Reading the interface of a minibinder against a DUF4258 protein

The starting design is a 68-residue minibinder that lays two helices against its target, a bacterial DUF4258 domain-containing protein.

Target sequence: MAKKKEYFLTEHAKEEAIRRGIPLKLIDEVIQSPEQIVSTYSNRKIYQSRIEFDDKLYLVRIIVEETSPLTVITVYRTSNIKKYWSDEA

Starting binder sequence: MKKEEYEEILIDLLSFIVILAEKKKKQPSGLRSISDFVERLIDDDDNAEKIFKEALREVKIVKKKLLQ

In silico complex, binder last:
């Protein structure tokens, strides 16, 4: 059984999830099994997966600070998948 | 400066401010505004520097409110 990641949702991340129509269950799914994890030049990572909403494909991106437990900074979705999708993941 | 660099820097600034807000147990409305600026940078390739400068003003305001 794969080890379950522990994470903390900031109040800002919760508010953004509600405002953007991203269920918290979906955030959990992306954190536990991201299609890609993109590194930045800092210690923050972007956990991302392609998710269908209302018959349209979006990239859900979760900004995570790799603390212990992980800290979820914010979440958003974008239809501009090609811009952020890594072909060499 | 490249557009991607503006976006990465603003995300880092937002991350810092979000963590500061958690530590101070405050959620000023300006946090939402900064997140809106990130979304604008994502969607607008031609105005990245202008959007970043506006966002930076908001970051400074929110930081000041959190440190009061």
């Amino acid at each position: 059984m794969a080890k379950k990641k522990e994470y903390f949702l900031t109040e800002h991340a919760k508010e953004e999830a509600i405002r953007r129509g991203i269920p918290l269950k979906l955030i959990d799914e992306v954190i536990q099994s991201p299609e890609q994890i993109v590194s930045t030049y800092s210690n923050r990572k972007i956990y991302q997966s392609r998710i269908e909403f209302d018959d349209k494909l979006y990239l859900v991106r979760i900004i995570v600070e790799e603390t212990s437990p992980l800290t979820v900074i914010t979440v958003y979705r974008t239809s501009n998948i090609k811009k952020y999708w890594s072909d060499e993941a | 400066m490249k557009k991607e660099e503006y976006e990465e820097i603003l995300i880092d600034l937002l991350s810092f401010i979000v963590i500061l807000a958690e530590k101070k147990k405050k959620q000023p409305s300006g946090l939402r505004s900064i997140s809106d600026f990130v979304e604008r940078l994502i969607d607008d390739d031609d105005n990245a520097e202008k959007i970043f400068k506006e966002a930076l003003r908001e970051v400074k305001i929110v930081k000041k409110k959190l440190l009061q």

The binder's first helix crosses the target's strands, with Ile11 on target Ile63, and Val18 and Ile19 on target Ile73. Its second helix pairs Asp36 and Glu39 with the target's helical Arg19 and Arg20, and reaches target Tyr76 and Tyr84. All structures and effects here are computed predictions, untested by experiment.

Round 1 tries D12L. In the first helix, binder Asp12 hydrogen-bonds to target Tyr41 and Ser42 and forms a salt bridge with target Arg44. The change is predicted to render the binder about as sticky as before. Leucine trades those polar contacts for packing against Arg44, perhaps an even exchange. The starting design remains the running best.

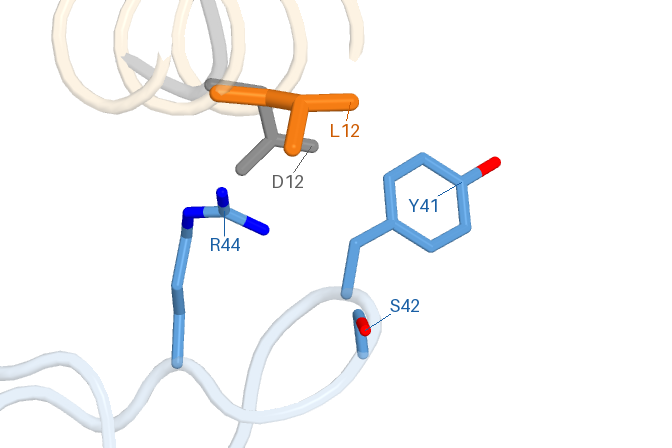
D12L beside target Tyr41, Ser42 and Arg44, with the old side chain gray, the new one orange and target residues blue. Dashes in these pictures mark polar contacts in a single prediction; a bond that most other predictions lack is treated as absent in the text.

Round 2 tries L14Y, also in the first helix, where Leu14 only grazes target His12 and Thr74. Evaluated computationally, the change helps binding. Tyrosine packs against both residues and hydrogen-bonds to each, so its longer, polar-tipped side chain probably fills space that leucine leaves unused. Binder Ser35 also switches its hydrogen bonding from His12 to target Glu16, Arg19 and Arg20. L14Y is carried forward.

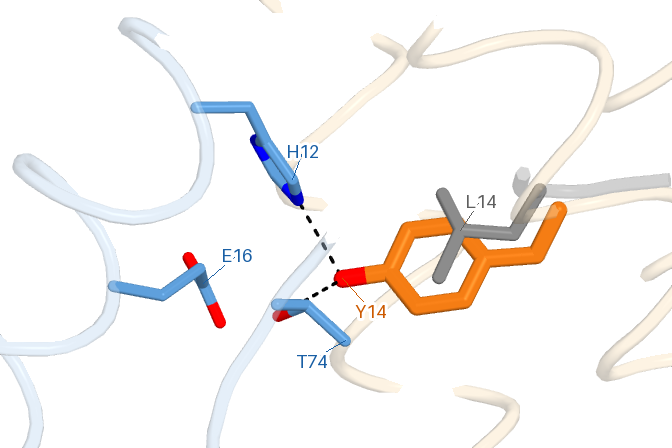
L14Y with target His12, Glu16 and Thr74.

Round 3 tries L31W in the second helix, where Leu31 rests against target His12. Swapping in tryptophan is expected to leave a far weaker binder than the running best. The ring still touches His12, but binder Ser35 loses its bonds to target Arg19 and Arg20, and binder Glu7 its salt bridge to target Lys83. The bulk may disturb how the helices sit.

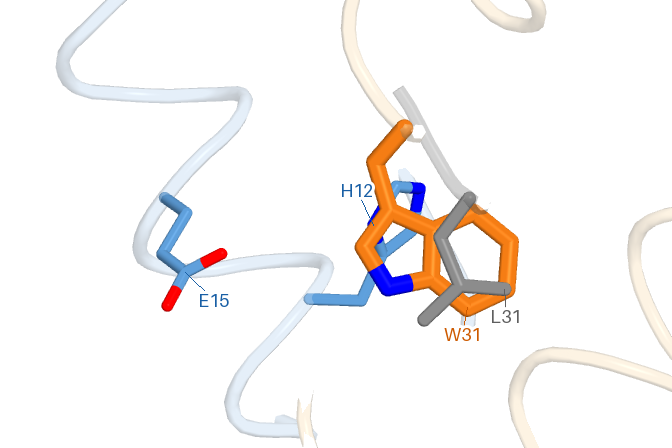
L31W with target His12 and Glu15.

Round 4 combines E7D+D12E+Q27Y. First-helix Glu7 contacts target Arg61, Lys83 and Tyr84, Asp12 bonds to target Ser42 and Arg44, and loop residue Gln27 leans on target Glu11. The predicted verdict is inconsequential, and the set is dropped. The shorter Asp7 loses Arg61, Glu12 adds a hydrogen bond to target Thr40, and Tyr27 still meets Glu11. Gains and losses may cancel.

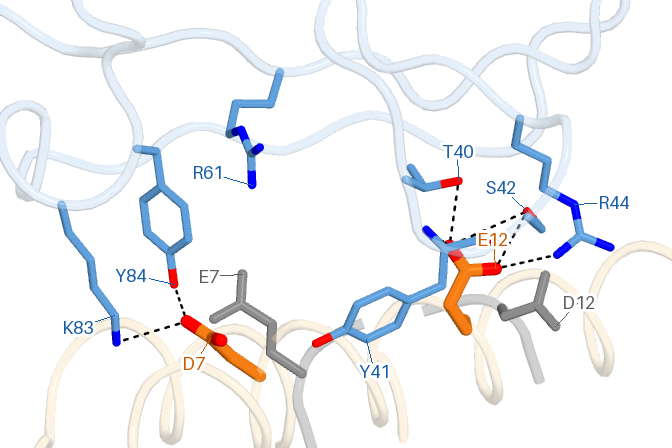
E7D+D12E with target Thr40, Tyr41, Ser42, Arg44, Arg61, Lys83 and Tyr84.

Round 5 tries L31S, replacing the leucine on target His12 with a small polar residue. The computed effect on affinity is strongly detrimental. Serine hydrogen-bonds to His12, while binder Gln27 leaves target Glu11. Apparently the new bond cannot repay the lost nonpolar packing.

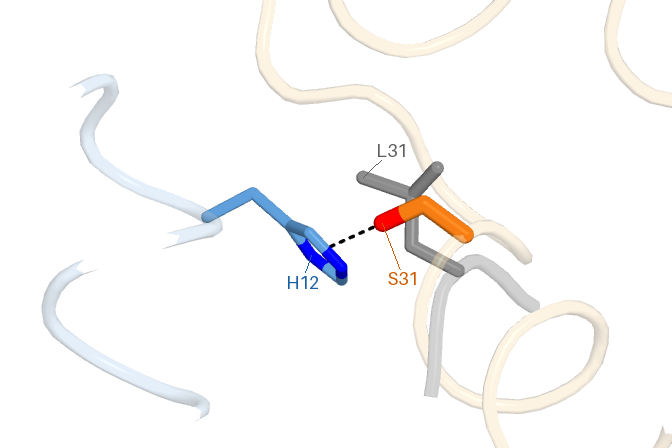
L31S with target His12.

Round 6 tries L31N at the same contact with target His12. With asparagine, the modelled association deteriorates sharply. It still lies against His12, but binder Gln27 loses target Glu11 and binder Glu7 loses target Arg61. Asparagine is near leucine in size, which suggests that hydrophobic character matters here as well as fit.

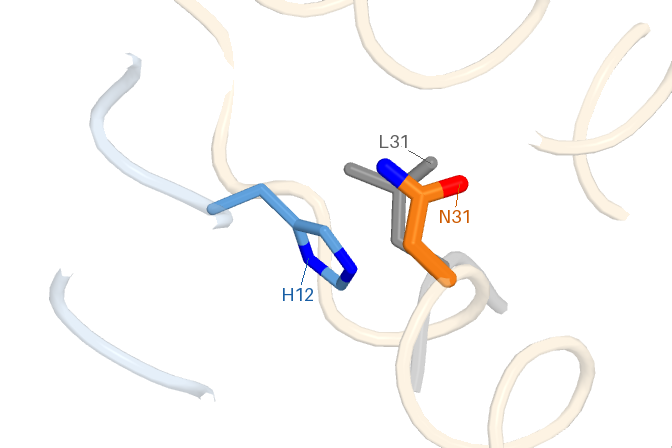
L31N with target His12.

Round 7 tries R32Y. In the second helix, Arg32 lies against target Arg19, putting like charges together. Tyrosine is predicted to render the binder no more or less sticky, and is not kept. It removes the charge and touches target His12, Glu15 and Arg19, but binder Ser35 loses its bond to Arg19, possibly offsetting any gain.

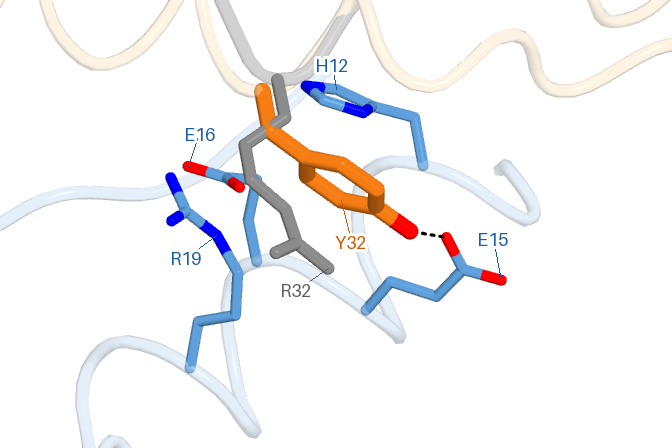
R32Y with target His12, Glu15, Glu16 and Arg19.

Round 8 tries R32M, giving target Arg19 a flexible, neutral neighbor in place of arginine. On evaluation, this neither helps nor hurts predicted binding, so Arg32 stays. Methionine settles against target Glu15 and Arg19. Since neither neutral replacement helps, the repulsion probably costs little.

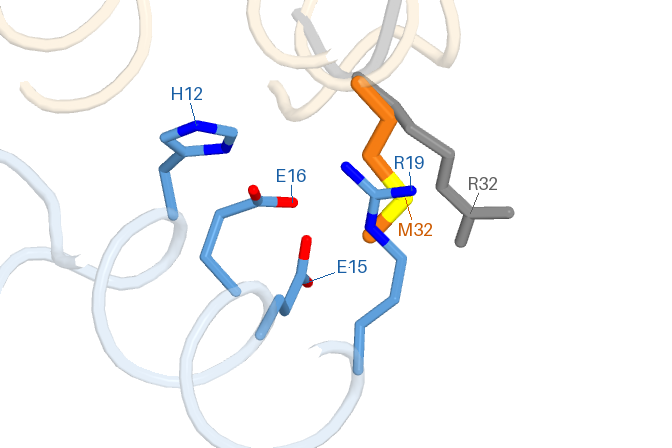
R32M with target His12, Glu15, Glu16 and Arg19.

Round 9 combines S15R+E22N+D36H. In the first helix, Ser15 sits against target Arg44 and Ile73, while Glu22 touches target Phe8 and Thr10 and bonds to the backbone of target Glu11. Second-helix Asp36 pairs with target Arg19. Swapping in all three is expected to leave a far weaker binder. No reliable placement emerges, so new contacts cannot be read. Crowding an arginine beside Arg44 or removing either acid could be responsible.

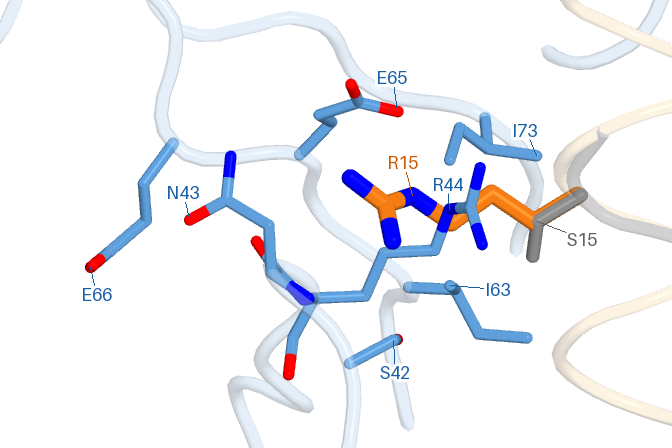
S15R laid onto the earlier design's pose, near target Ser42, Arg44, Ile63, Glu65 and Ile73.

Round 10 tries D45L in a binder loop, where Asp45 just brushes target Asn80 and Lys83. The computed verdict is strongly detrimental. The variant cannot be placed with confidence, and such light contacts do not explain so large a loss. An acid may suit the nearby lysine, or aspartate may support the loop's shape.

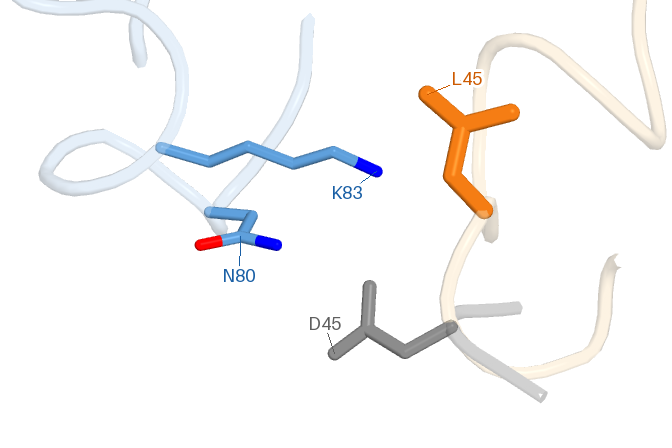
D45L with target Asn80 and Lys83.

Round 11 tries I42A. Late in the second helix, Ile42 lies against target Tyr76 and Tyr84 and makes a backbone hydrogen bond with target Lys83. The predicted effect on affinity is beneficial. Alanine keeps Tyr84 and Lys83 and adds a backbone bond with target Asn80, while binder Val38 reaches Tyr76 and binder Asp36 gains a salt bridge to target Arg20. Removing a branch next to the backbone may let the helix settle better. I42A joins L14Y in the running best.

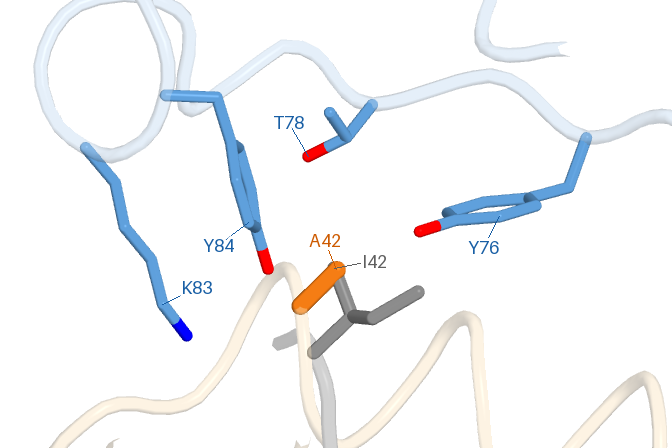
I42A with target Tyr76, Thr78, Lys83 and Tyr84.

Round 12 tries D12N, where Asp12 now holds target Arg44 by a salt bridge and a backbone hydrogen bond. With the neutral amide, the modelled association seems to hold. Asparagine gives up both links and rests on target Tyr41, suggesting that the charge is dispensable. Asp12 stays.

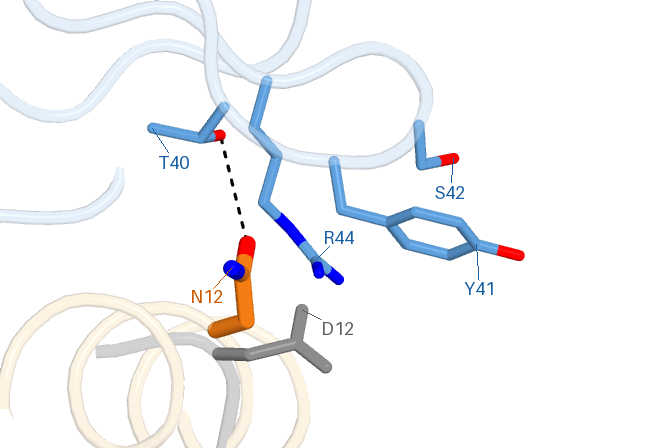
D12N with target Thr40, Tyr41, Ser42 and Arg44.

Round 13 tries A42S. Binder Ala42 touches target Tyr84 and has backbone bonds with target Asn80 and Lys83. Serine is predicted to render the binder about equally sticky, and is not adopted. It gains a hydrogen bond to target Thr78 but loses the one to Lys83, and binder Asp45 releases Asn80, plausibly a balanced trade.

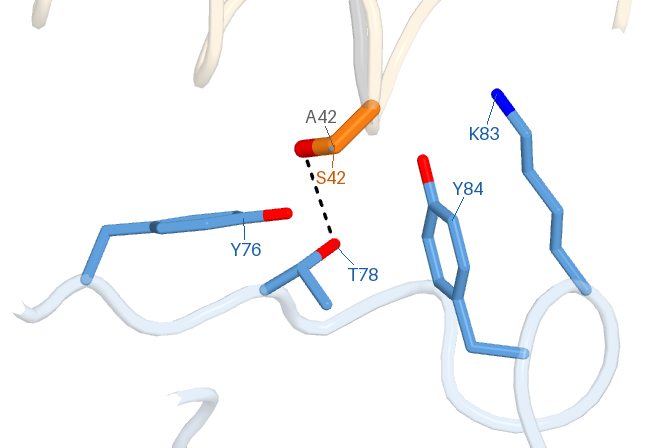
A42S with target Tyr76, Thr78, Lys83 and Tyr84.

Round 14 tries A42P at that same contact with target Asn80, Lys83 and Tyr84. Evaluated computationally, it hurts binding badly. The binder shifts, and position 42 has no lasting contact with the target. Proline lacks a backbone amide hydrogen and restricts the chain, so it probably distorts this end of the helix.

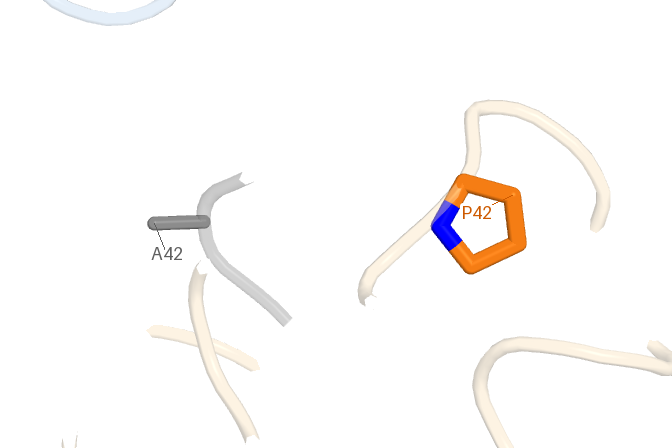
A42P with the old binder laid onto the new pose and no target residue near enough to draw.

Round 15 tries A42Q, lengthening the side chain that meets target Tyr84. Swapping in glutamine is expected to leave an equally good binder, so alanine stays. Glutamine keeps Tyr84 and the backbone bond with target Lys83, and hydrogen-bonds to target Tyr76, which binder Val38 no longer touches. Length is apparently tolerated when there is no branch beside the backbone.

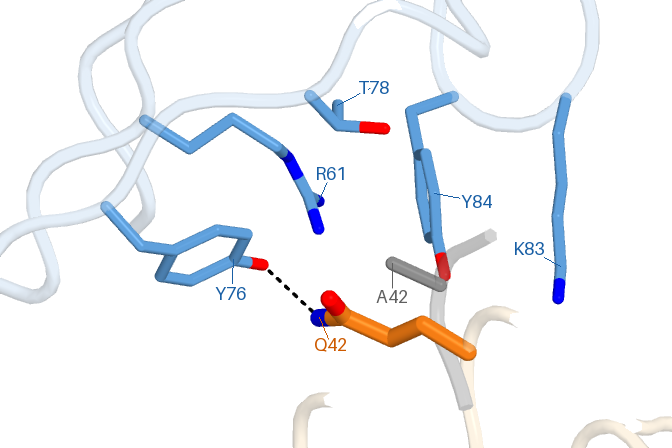
A42Q with target Arg61, Tyr76, Thr78, Lys83 and Tyr84.

Round 16 combines Q27R+L31V+R32K, at residues that rest on target Glu11, His12 and Arg19, respectively. The predicted verdict is detrimental. Arg27 forms a salt bridge with target Glu15, Val31 still touches His12, Lys32 keeps a positive charge beside Arg19, and binder Glu22 loses target Phe8. Earlier rounds make the loss of Leu31 a suspect, but this combination does not isolate it.

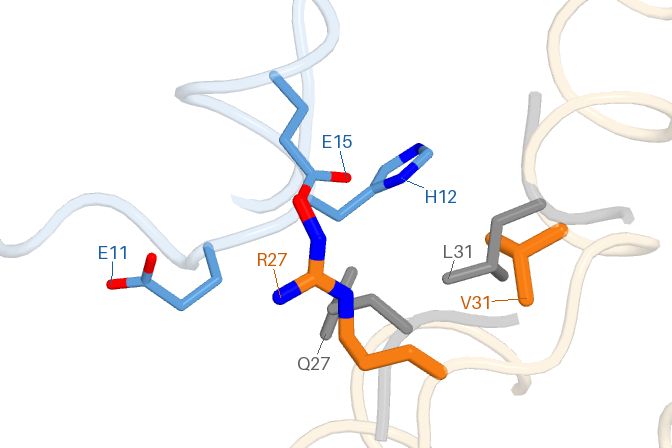
Q27R+L31V with target Glu11, His12 and Glu15.

Round 17 combines E7D+I19L+L41M. Binder Glu7 contacts target Lys83 and Tyr84, Ile19 sits on target Ile73, and second-helix Leu41 has a backbone bond with Lys83. The computed effect on affinity is beneficial. Asp7 keeps Tyr84 but loses the Lys83 salt bridge, while Leu19 and Met41 preserve the old contacts. Binder Ile11 gains packing against target Ile46, and binder Asp12 against target Tyr41, so the first helix may fit more closely. No single change can take the credit, and all three are carried forward.

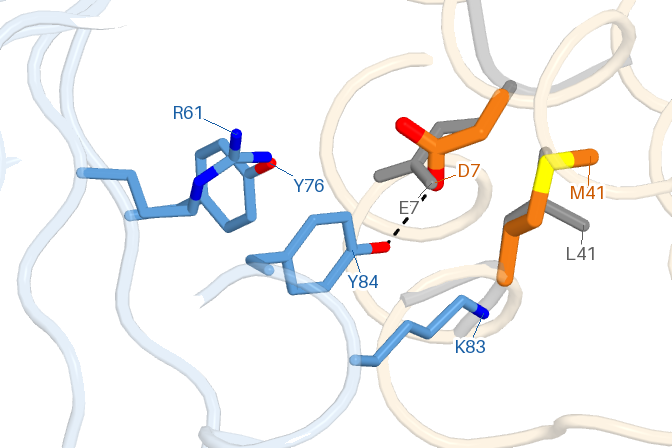
E7D+L41M with target Arg61, Tyr76, Lys83 and Tyr84.

Round 18 tries E8A in the first helix, where Glu8 hardly reaches target Tyr41. With alanine, the modelled association seems to hold. Ala8 lies against Tyr41 as binder Asp12 loses that contact, so the packing may simply change hands. Glu8 stays.

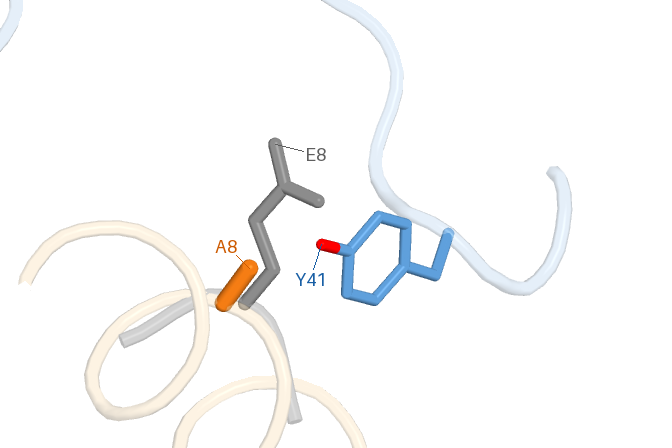
E8A with target Tyr41.

Round 19 tries D12N on the updated running best, where Asp12 contacts target Tyr41, Ser42 and Arg44. The change is predicted to render the binder no more or less sticky, and is not kept. Asparagine hydrogen-bonds to target Thr40 and Arg44, and binder Glu8 also reaches Thr40, while binder Ile11 loses target Ile46. This target loop seems to accept several arrangements.

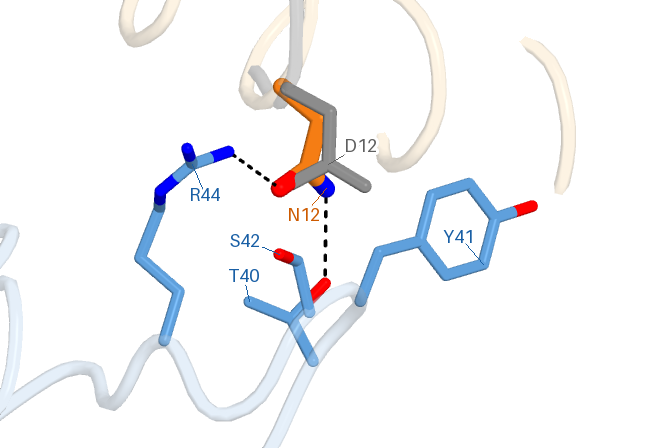
D12N with target Thr40, Tyr41, Ser42 and Arg44.

The overall best design carries E7D+L14Y+I19L+L41M+I42A. It is predicted to bind far better than the start, with a confidently modelled interface.

Final binder sequence: MKKEEYDEILIDLYSFIVLLAEKKKKQPSGLRSISDFVERMADDDDNAEKIFKEALREVKIVKKKLLQ

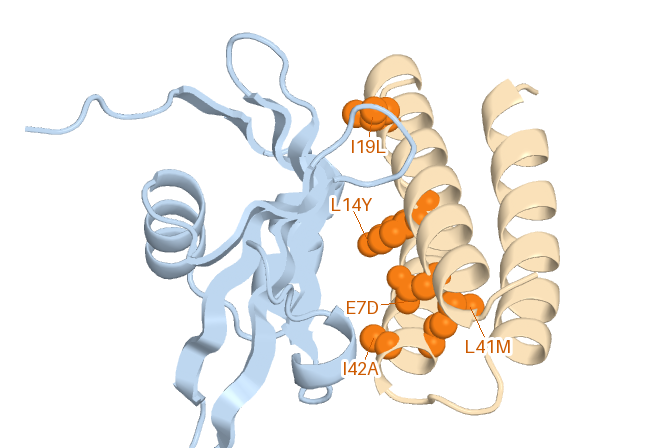
The final complex, with the target pale blue, the binder pale orange and side chains that differ from the start as orange spheres.

Against this target, the predictions favor flanking its His12 with a tyrosine at binder position 14, which also bonds to target Thr74, and a leucine at 31. At binder position 42 they favor alanine, with serine or glutamine doing about as well, all touching target Tyr84 and keeping a backbone bond nearby. The best design also places nonpolar residues at 11, 18 and 19 over the target's strand isoleucines, and acids at 36 and 39 facing target Arg19 and Arg20, though none of these is varied alone. Its Asp7, Leu19 and Met41 are favored only as a group.

Binder positions 8, 12 and 32 tolerate the replacements tried without a predicted gain. The predictions argue against tryptophan or small polar residues at 31, proline at 42, leucine in place of Asp45, and the combinations S15R+E22N+D36H and Q27R+L31V+R32K.